# A minibinder against a Pseudomonas ASCH domain protein

The target is an ASCH domain-containing protein from Pseudomonas: MVAFNFMARFAPSVEDGTKRQTIRAAGKRRPPRRGEQLQLYTGMRTRNCRLLRTAPCKAVYPIAMDLAARRVRVQTGDVMGELDAEEVNHLAQADGFATAADFFEYFAATHGQTFAGHLIEWEV

The starting design is a 66-residue minibinder: DDDEADRRAFNEILRDLRRFVRSMGRTLEDFLERPADFSPIAVRIYVKELRKTSGGRRLLERYGIR

Predicted complex (target, then binder):
């Protein structure tokens, strides 16, 4: 059982199933594994905490971003693949951003020049 | 030589892909016949890597994958 919090701006799309992924920075806790149940919240640690959805983890991929150069690499198995511009656009939209530019600006504001973490997908 | 390196690269990608799909209870044939059942990101990465090798290009052509 793994819990993720979502900002209010993403909550509607998580709840209705149109957002089916999140990108989380590497930290002290392990990422979820395929098959683990995810609890997707908004307002965690507040009086307005609400469960948006419970869903099984579909896949977890290591992801690295050069936020200044706007380059994204995703690992599947032992393969590290760099995404082209079209793939980055699709990733940004799947993550709940209108454009790739908005996506990179968001991550740069919160993580600076580089990001390392996991792309986490769930079944809907 | 270049042919050997190409074959080695293909076999490494295939081995990795087979392990990847098996972790999901699926097969290589499932991936090639029904790529829509898999994460779009994973499909794009593996197809791109396969295209770098002669064997991979032939395999993708056999299954009609661009």
């Amino acid at each position: 059982m793994v819990a993720f919090n979502f900002m209010a701006r993403f909550a509607p799309s998580v709840e209705d199933g149109t957002k089916r992924q999140t990108i989380r920075a590497a930290g002290k806790r392990r990422p979820p594994r395929r098959g683990e149940q995810l609890q997707l919240y908004t307002g965690m640690r507040t009086r307005n905490c609400r469960l948006l959805r419970t869903a099984p983890c579909k896949a977890v991929y290591p992801i690295a971003m050069d936020l200044a150069a706007r380059r994204v690499r995703v690992q599947t198995g032992d393969v590290m693949g760099e995404l082209d511009a079209e793939e980055v656009n699709h990733l940004a939209q799947a993550d709940g951003f209108a454009t790739a530019a908005d996506f990179f600006e968001y991550f740069a504001a919160t993580h600076g020049q580089t990001f390392a973490g996991h792309l986490i997908e769930w079944e809907v | 030589d270049d042919d050997e390196a190409d074959r080695r690269a293909f076999n490494e990608i295939l081995r990795d892909l087979r392990r990847f799909v098996r972790s999901m209870g699926r097969t290589l044939e499932d991936f090639l016949e029904r790529p829509a059942d898999f994460s779009p990101i994973a499909v794009r990465i593996y197809v791109k890597e396969l295209r770098k090798t002669s064997g991979g290009r032939r395999l993708l052509e056999r299954y009609g994958i661009r």

The site centres on target strands carrying Tyr61, Val74, Thr76, Val79 and Glu121. Around them lie loop residues Arg34, Gly77, Asp78 and Leu83, and a helix bearing Glu87, His90 and Leu91. The binder meets this surface with helix 1, helix 3 and the loop leading into helix 3. All structures and outcomes here are computed predictions, and none is a laboratory measurement. Each design is compared with the working design, meaning the best one so far.

## Tyr61 and the Asp78 loop

When valine is introduced in place of the binder's Ser39, predicted binding is weakened. This loop serine packs against the target's Tyr61 and hydrogen-bonds to it and to Glu121. Valine has no hydroxyl and is bulkier near the backbone, either of which could matter, but the variant cannot be placed on the target with confidence. Serine stays.

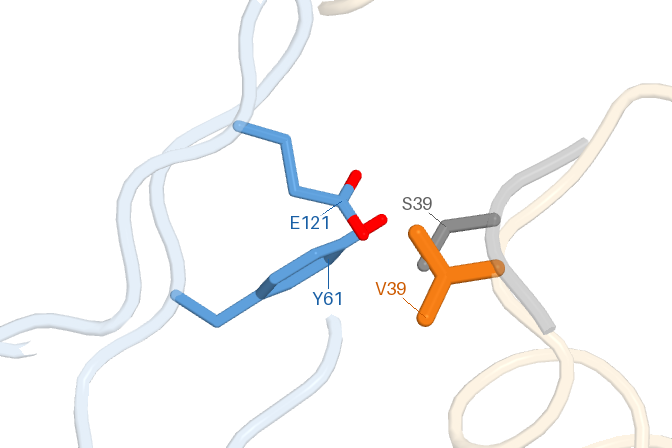
Valine (orange) in place of the binder's Ser39 (gray), with the target's Tyr61 and Glu121 (blue). Only one of the repeated predictions is pictured each time, with dashes for its possible hydrogen bonds; the text goes by what most predictions agree on, which may be fewer bonds.

Consider tyrosine in place of Asp16, on binder helix 1. Predicted affinity is raised substantially. The aspartate touches the target's Gly77 and Asp78 and hydrogen-bonds to the Asp78 backbone, but it also puts negative charge beside negative charge. Tyrosine removes that likely repulsion and packs on Asp78 and Val79. Elsewhere in the binder, Ala42 shifts from the target's Tyr61 to Thr76, Phe20 also reaches Thr76, and Tyr46 reaches Val79. This becomes the working design.

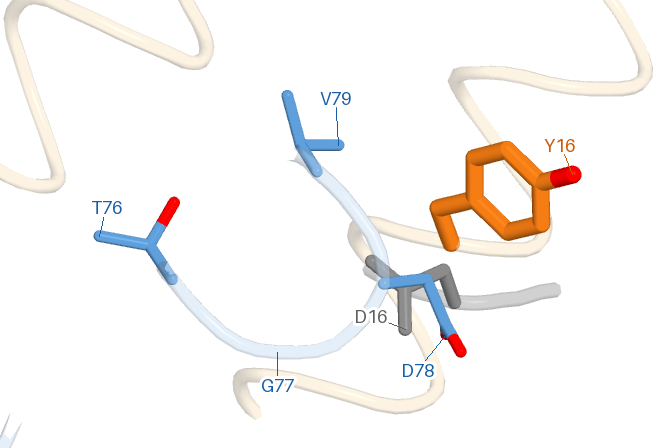
Tyrosine in place of Asp16, beside the target's Thr76, Gly77, Asp78 and Val79.

## From Arg34 across to Thr76

When you put glutamine in place of the binder's Met24, predicted affinity holds. Methionine rests against the target's Arg34, and glutamine, similar in length but polar, does the same. In this setting the contact does not seem to need a hydrophobic side chain. The working design keeps methionine.

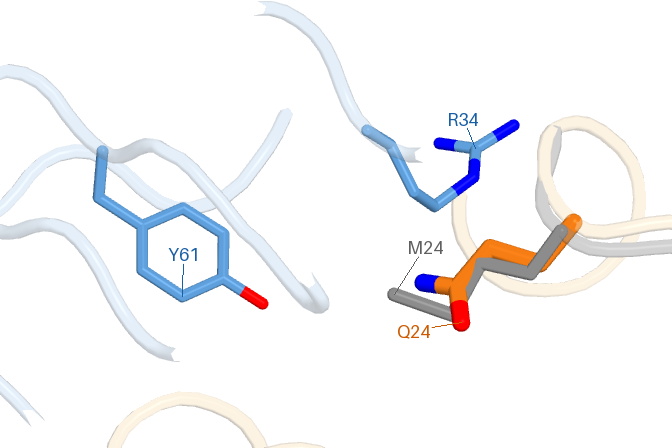
Glutamine in place of Met24, with the target's Arg34 and Tyr61.

With leucine in place of Phe20, also on helix 1, the binder is predicted to bind about as strongly as the working design. The phenyl ring lies on the target's Tyr61 and Thr76, whereas leucine only grazes Gly77. On helix 3, Ile41 picks up the target's Leu119, Ile45 loses Val74, and Arg44 trades its Glu87 salt bridge for packing on His90. Either these shifts compensate or the ring contributes less than it appears to. Phenylalanine remains.

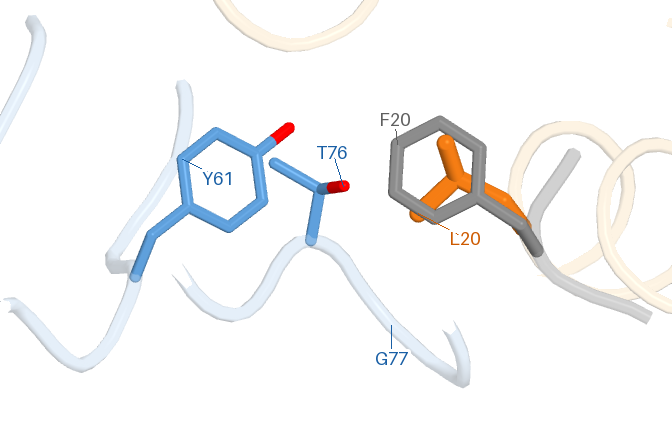
Leucine in place of Phe20, near the target's Tyr61, Thr76 and Gly77.

Introducing valine in place of Tyr46, on binder helix 3, weakens predicted binding sharply. Tyrosine packs on the target's Thr76 and Val79 and hydrogen-bonds to the Thr76 backbone. Valine has neither the reach nor the hydroxyl, and it is less comfortable in a helix. No reliable complex emerges, so these possible causes cannot be separated. Tyr46 is kept.

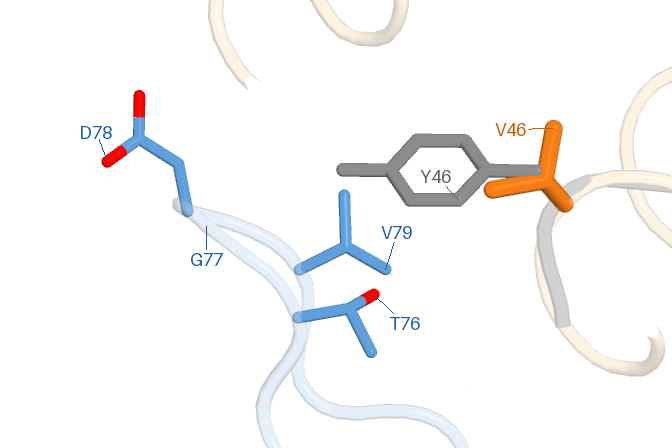
Valine in place of Tyr46, with the target's Thr76, Gly77, Asp78 and Val79.

Now consider tyrosine in place of the binder's Met24. Predicted affinity is essentially unchanged. The ring preserves the packing on the target's Arg34 and adds a hydrogen bond to Tyr61, while the binder's Arg44 again exchanges its Glu87 salt bridge for contact with His90. An extra hydrogen bond need not be a net gain, perhaps because its partners can bond to water instead. Methionine stays.

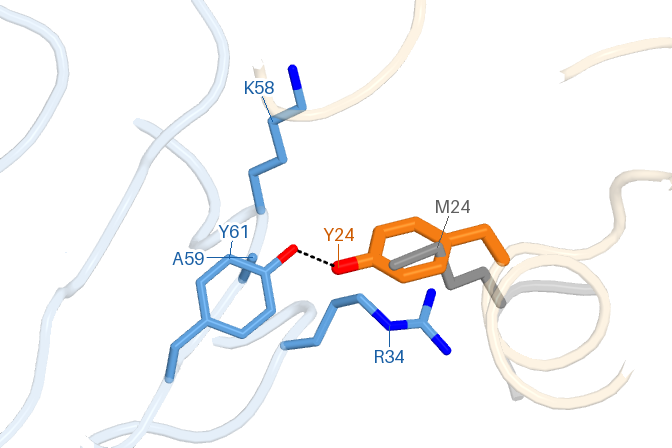
Tyrosine in place of Met24, among the target's Arg34, Lys58, Ala59 and Tyr61.

## The loop leading into helix 3

Put lysine in place of the binder's Ser39, and predicted affinity falls steeply. In the working design, serine packs on the target's Tyr61 and hydrogen-bonds to Glu121. Lysine keeps the Tyr61 contact and forms a salt bridge with Glu121, but the interface changes around it. The binder's Ser23 loses its backbone hydrogen bond to Arg34, Ile45 leaves Val74, and Arg44 replaces Lys48 in bonding to the Glu82 backbone. Taken with the valine result, this suggests that the position suits a small polar residue, and serine is retained.

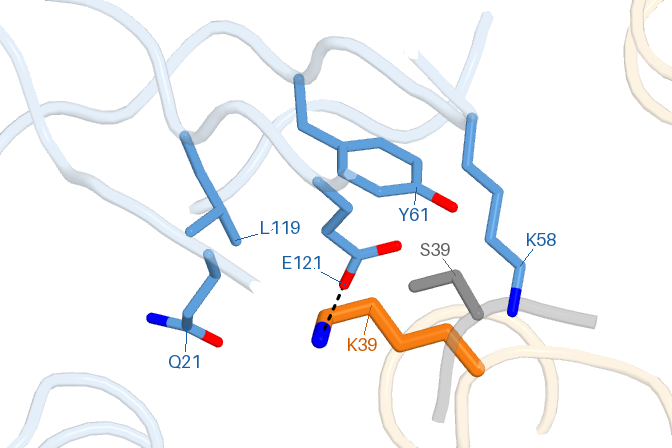
Lysine in place of Ser39, with the target's Tyr61 and Glu121 and nearby Gln21, Lys58 and Leu119.

The design with arginine in place of Asp37, in the same binder loop, is predicted to bind about as well as the working design. Both side chains barely reach the target's Lys58. Reversing a charge near a lysine could be costly, but these residues are probably too far apart for it to matter. The edit is not carried forward.

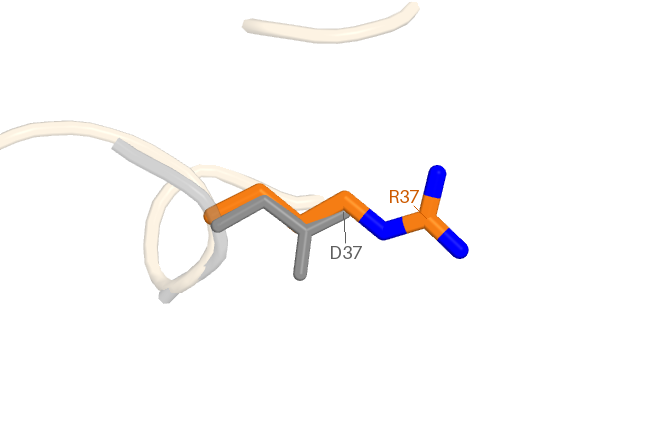
Arginine in place of Asp37, with no target residue close enough to be drawn.

When asparagine is introduced in place of the binder's Asp37, predicted binding is left much as it was. The neutral amide only brushes the target's Lys58, as aspartate does, and a new contact between the binder's Ile41 and the target's Leu119 brings no clear benefit. Negative, positive and neutral residues all fare alike here, so aspartate stays.

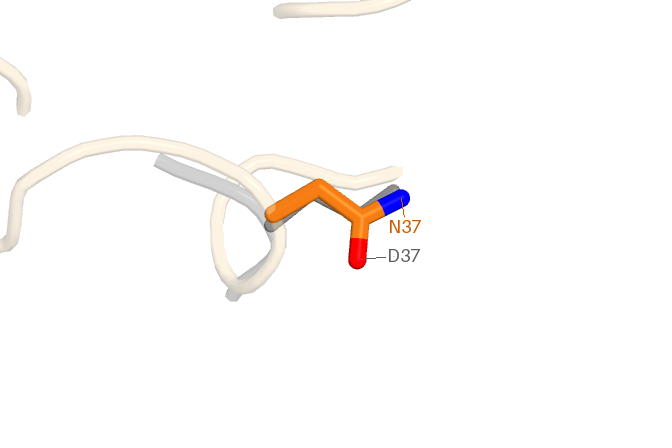
Asparagine in place of Asp37, again with no target residue near enough to show.

## Helix 3 against the strands

Consider tryptophan in place of the binder's Ala42. Predicted affinity is greatly lowered. The alanine methyl sits directly against the target's Thr76, and the tryptophan variant has no dependable docked structure. The likely explanation is that an indole cannot fit where helix and strand approach so closely. Alanine is kept.

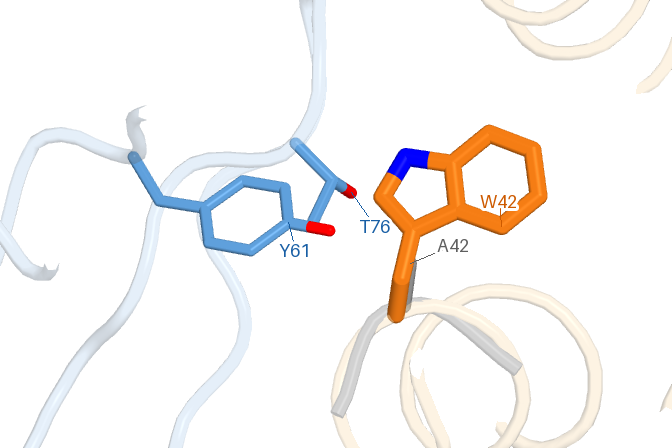
Tryptophan in place of Ala42, with the target's Tyr61 and Thr76.

When you put valine in place of the binder's Ile41, predicted affinity rises. Isoleucine packs on the target's Tyr61, Val74 and Leu83, while valine keeps Val74 and contacts Leu119 instead of the others. Being a methylene smaller, it may settle more easily into this hydrophobic patch, though the contacts alone do not explain the gain. Val41 joins Tyr16 in the working design.

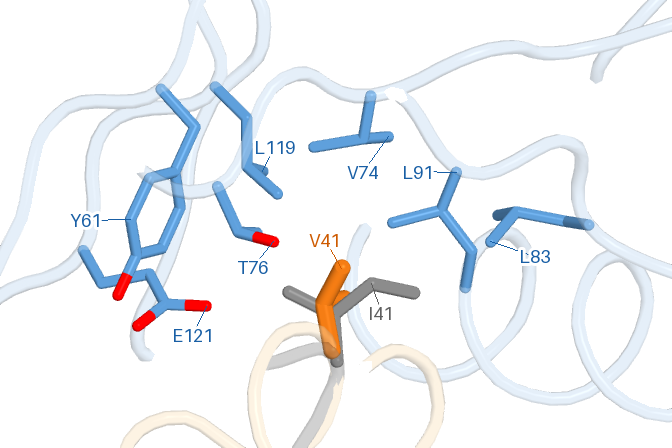
Valine in place of Ile41, among the target's Tyr61, Val74, Leu83 and Leu119.

## Around Asp78, Val79 and Arg34

With aspartate back in place of the binder's Tyr16, the design is predicted to bind far less strongly. Packing on the target's Val79 is lost, and the carboxylate again sits near Asp78. Recovering the Gly77 contact and the hydrogen bond to the Asp78 backbone does not compensate, nor does the binder's Ala42 regaining Tyr61. The preference for tyrosine over aspartate thus holds with Val41 present, and tyrosine stays.

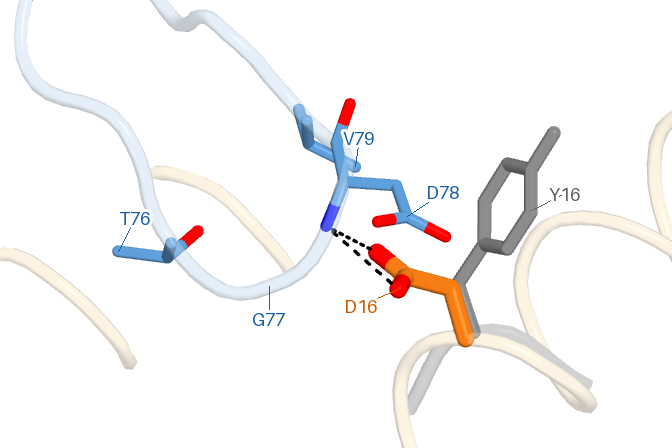
Aspartate in place of Tyr16, beside the target's Gly77, Asp78 and Val79.

When methionine is introduced in place of Ile45, on binder helix 3, predicted binding is much weakened. Isoleucine packs on the target's Val74, Val79, Gly81 and Leu83. Methionine gives up Leu83 and spreads onto Thr76 and Met80, while the binder's Tyr16 loses Val79 and Lys48 loses its hydrogen bond to the Glu82 backbone. The compact, branched side chain probably seats the helix better than the long, flexible one. Isoleucine remains.

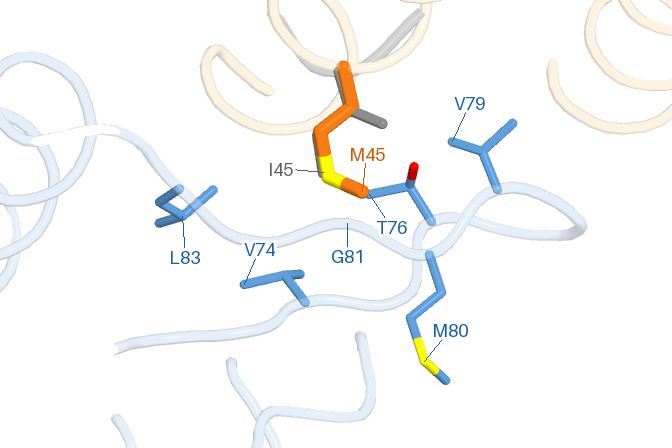
Methionine in place of Ile45, against the target's Val74, Thr76, Val79, Met80, Gly81 and Leu83.

Consider glutamine in place of the binder's Met24 again, now with Val41 present. This time predicted affinity is lowered. Glutamine packs on the target's Arg34 as methionine does, and even adds a hydrogen bond to it, so the contacts offer no explanation. An edit that is neutral in one background need not be neutral in another. Methionine is kept.

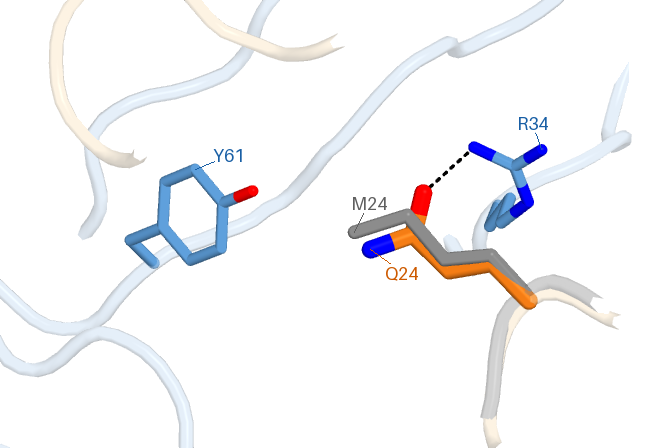
Glutamine in place of Met24, shown with the target's Arg34 and Tyr61.

Put glutamate in place of Arg19, on binder helix 1, and predicted affinity drops sharply. Arginine forms a salt bridge with the target's Asp78, and glutamate replaces that attraction with like charges at close range. The binder's Glu49 also loses contact with Val79. As at position 16, an acid near Asp78 appears costly, and arginine stays.

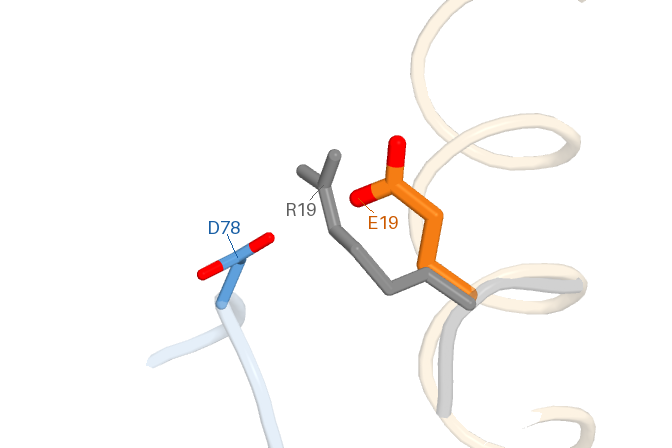
Glutamate in place of Arg19, facing the target's Asp78.

## Thr76 and the flanks of the site

The design with lysine in place of the binder's Ala42 is predicted to bind far more weakly than the working design. Alanine packs on the target's Thr76, whereas the lysine variant cannot be docked convincingly. Since a flexible, charged side chain fares as poorly as a rigid aromatic one, lack of room is the simplest reading. Alanine remains.

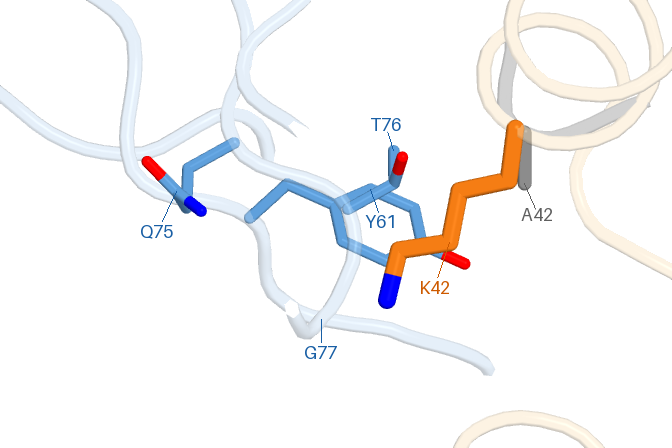
Lysine in place of Ala42, laid onto the earlier design's pose, with the target's Tyr61, Gln75, Thr76 and Gly77.

When tryptophan is introduced in place of Pro40, at the start of binder helix 3, predicted binding is improved. Proline scarcely touches the target's Glu121, but the indole reaches the target's helix and packs on Glu87, His90 and Leu91. The binder's Val41 also gains contact with Tyr61. The large ring seems to help by covering surface that proline cannot reach, and Trp40 enters the working design.

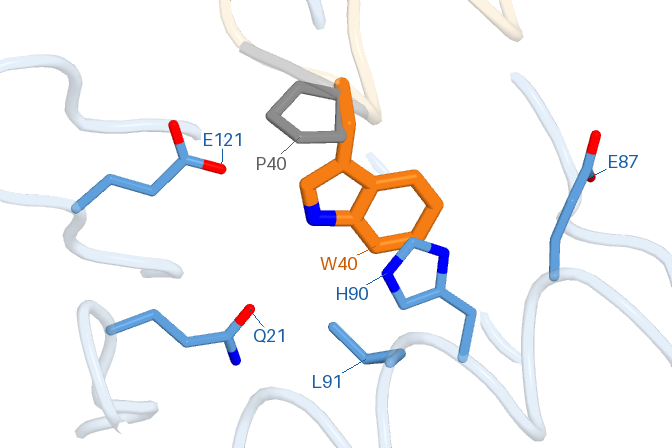
Tryptophan in place of Pro40, with the target's Glu87, His90, Leu91 and Glu121.

Consider lysine in place of the binder's Tyr16. Predicted affinity is neither raised nor lowered appreciably. Lysine packs on the target's Asp78 and Val79 just as tyrosine does, with no salt bridge appearing, while the binder's Val41 moves from Tyr61 to Leu119. An aromatic ring therefore seems unnecessary, and what probably matters is reaching Val79 without bringing negative charge to Asp78. Tyrosine is retained.

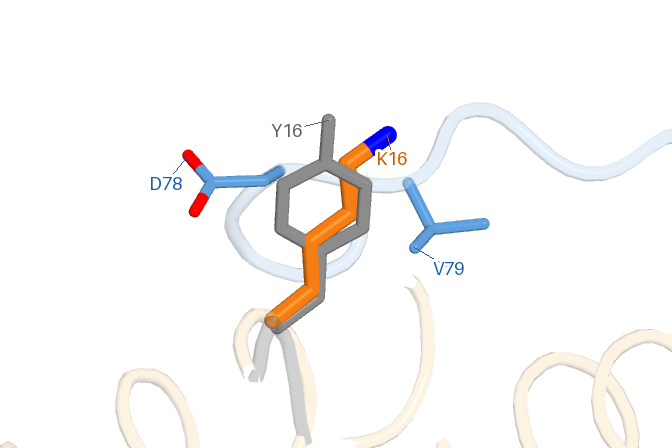
Lysine in place of Tyr16, against the target's Asp78 and Val79.

## What this target wants from a binder

The best design overall carries Tyr16, Trp40 and Val41. Its interface is modelled with confidence, and it is predicted to bind far better than the starting design.

Its sequence is: DDDEADRRAFNEILRYLRRFVRSMGRTLEDFLERPADFSWVAVRIYVKELRKTSGGRRLLERYGIR

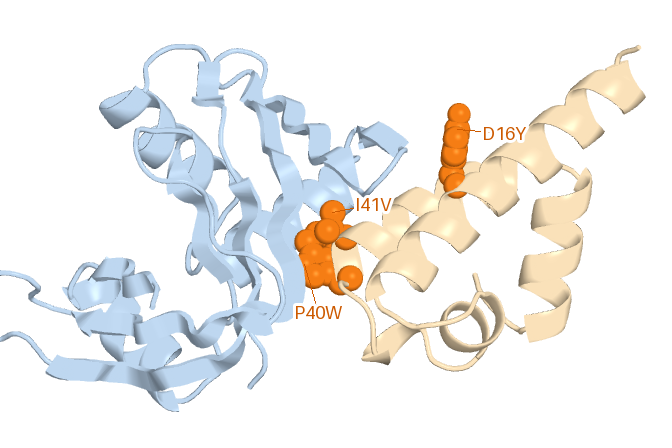
The final complex, with the target in pale blue, the binder in pale orange and the side chains that differ from the start as orange spheres.

The predictions favor a closely fitted helix 3 over the target's strands. That means valine rather than isoleucine at binder position 41, isoleucine rather than methionine at 45, and tyrosine at 46 to pack on Thr76 and bond to its backbone. They favor small residues where the approach is close, with alanine at 42 against Thr76 and serine at 39 beside Glu121. Bulk pays at position 40, where tryptophan reaches the target's helix. The binder's Arg44 and Lys48 pair with Glu87 in the final model, although neither is tested by an edit.

On helix 1, the predictions favor arginine at 19 to pair with the target's Asp78, and a long, non-acidic residue such as tyrosine or lysine at 16. Binder positions 20 and 37 tolerate the substitutions tried, while at 24 methionine is a safer choice than glutamine. The main things to avoid are acids near Asp78, larger side chains at 39 and 42, and cutting Tyr46 back to valine. A new salt bridge or hydrogen bond is no guarantee of better predicted binding, especially when it unsettles the surrounding fit.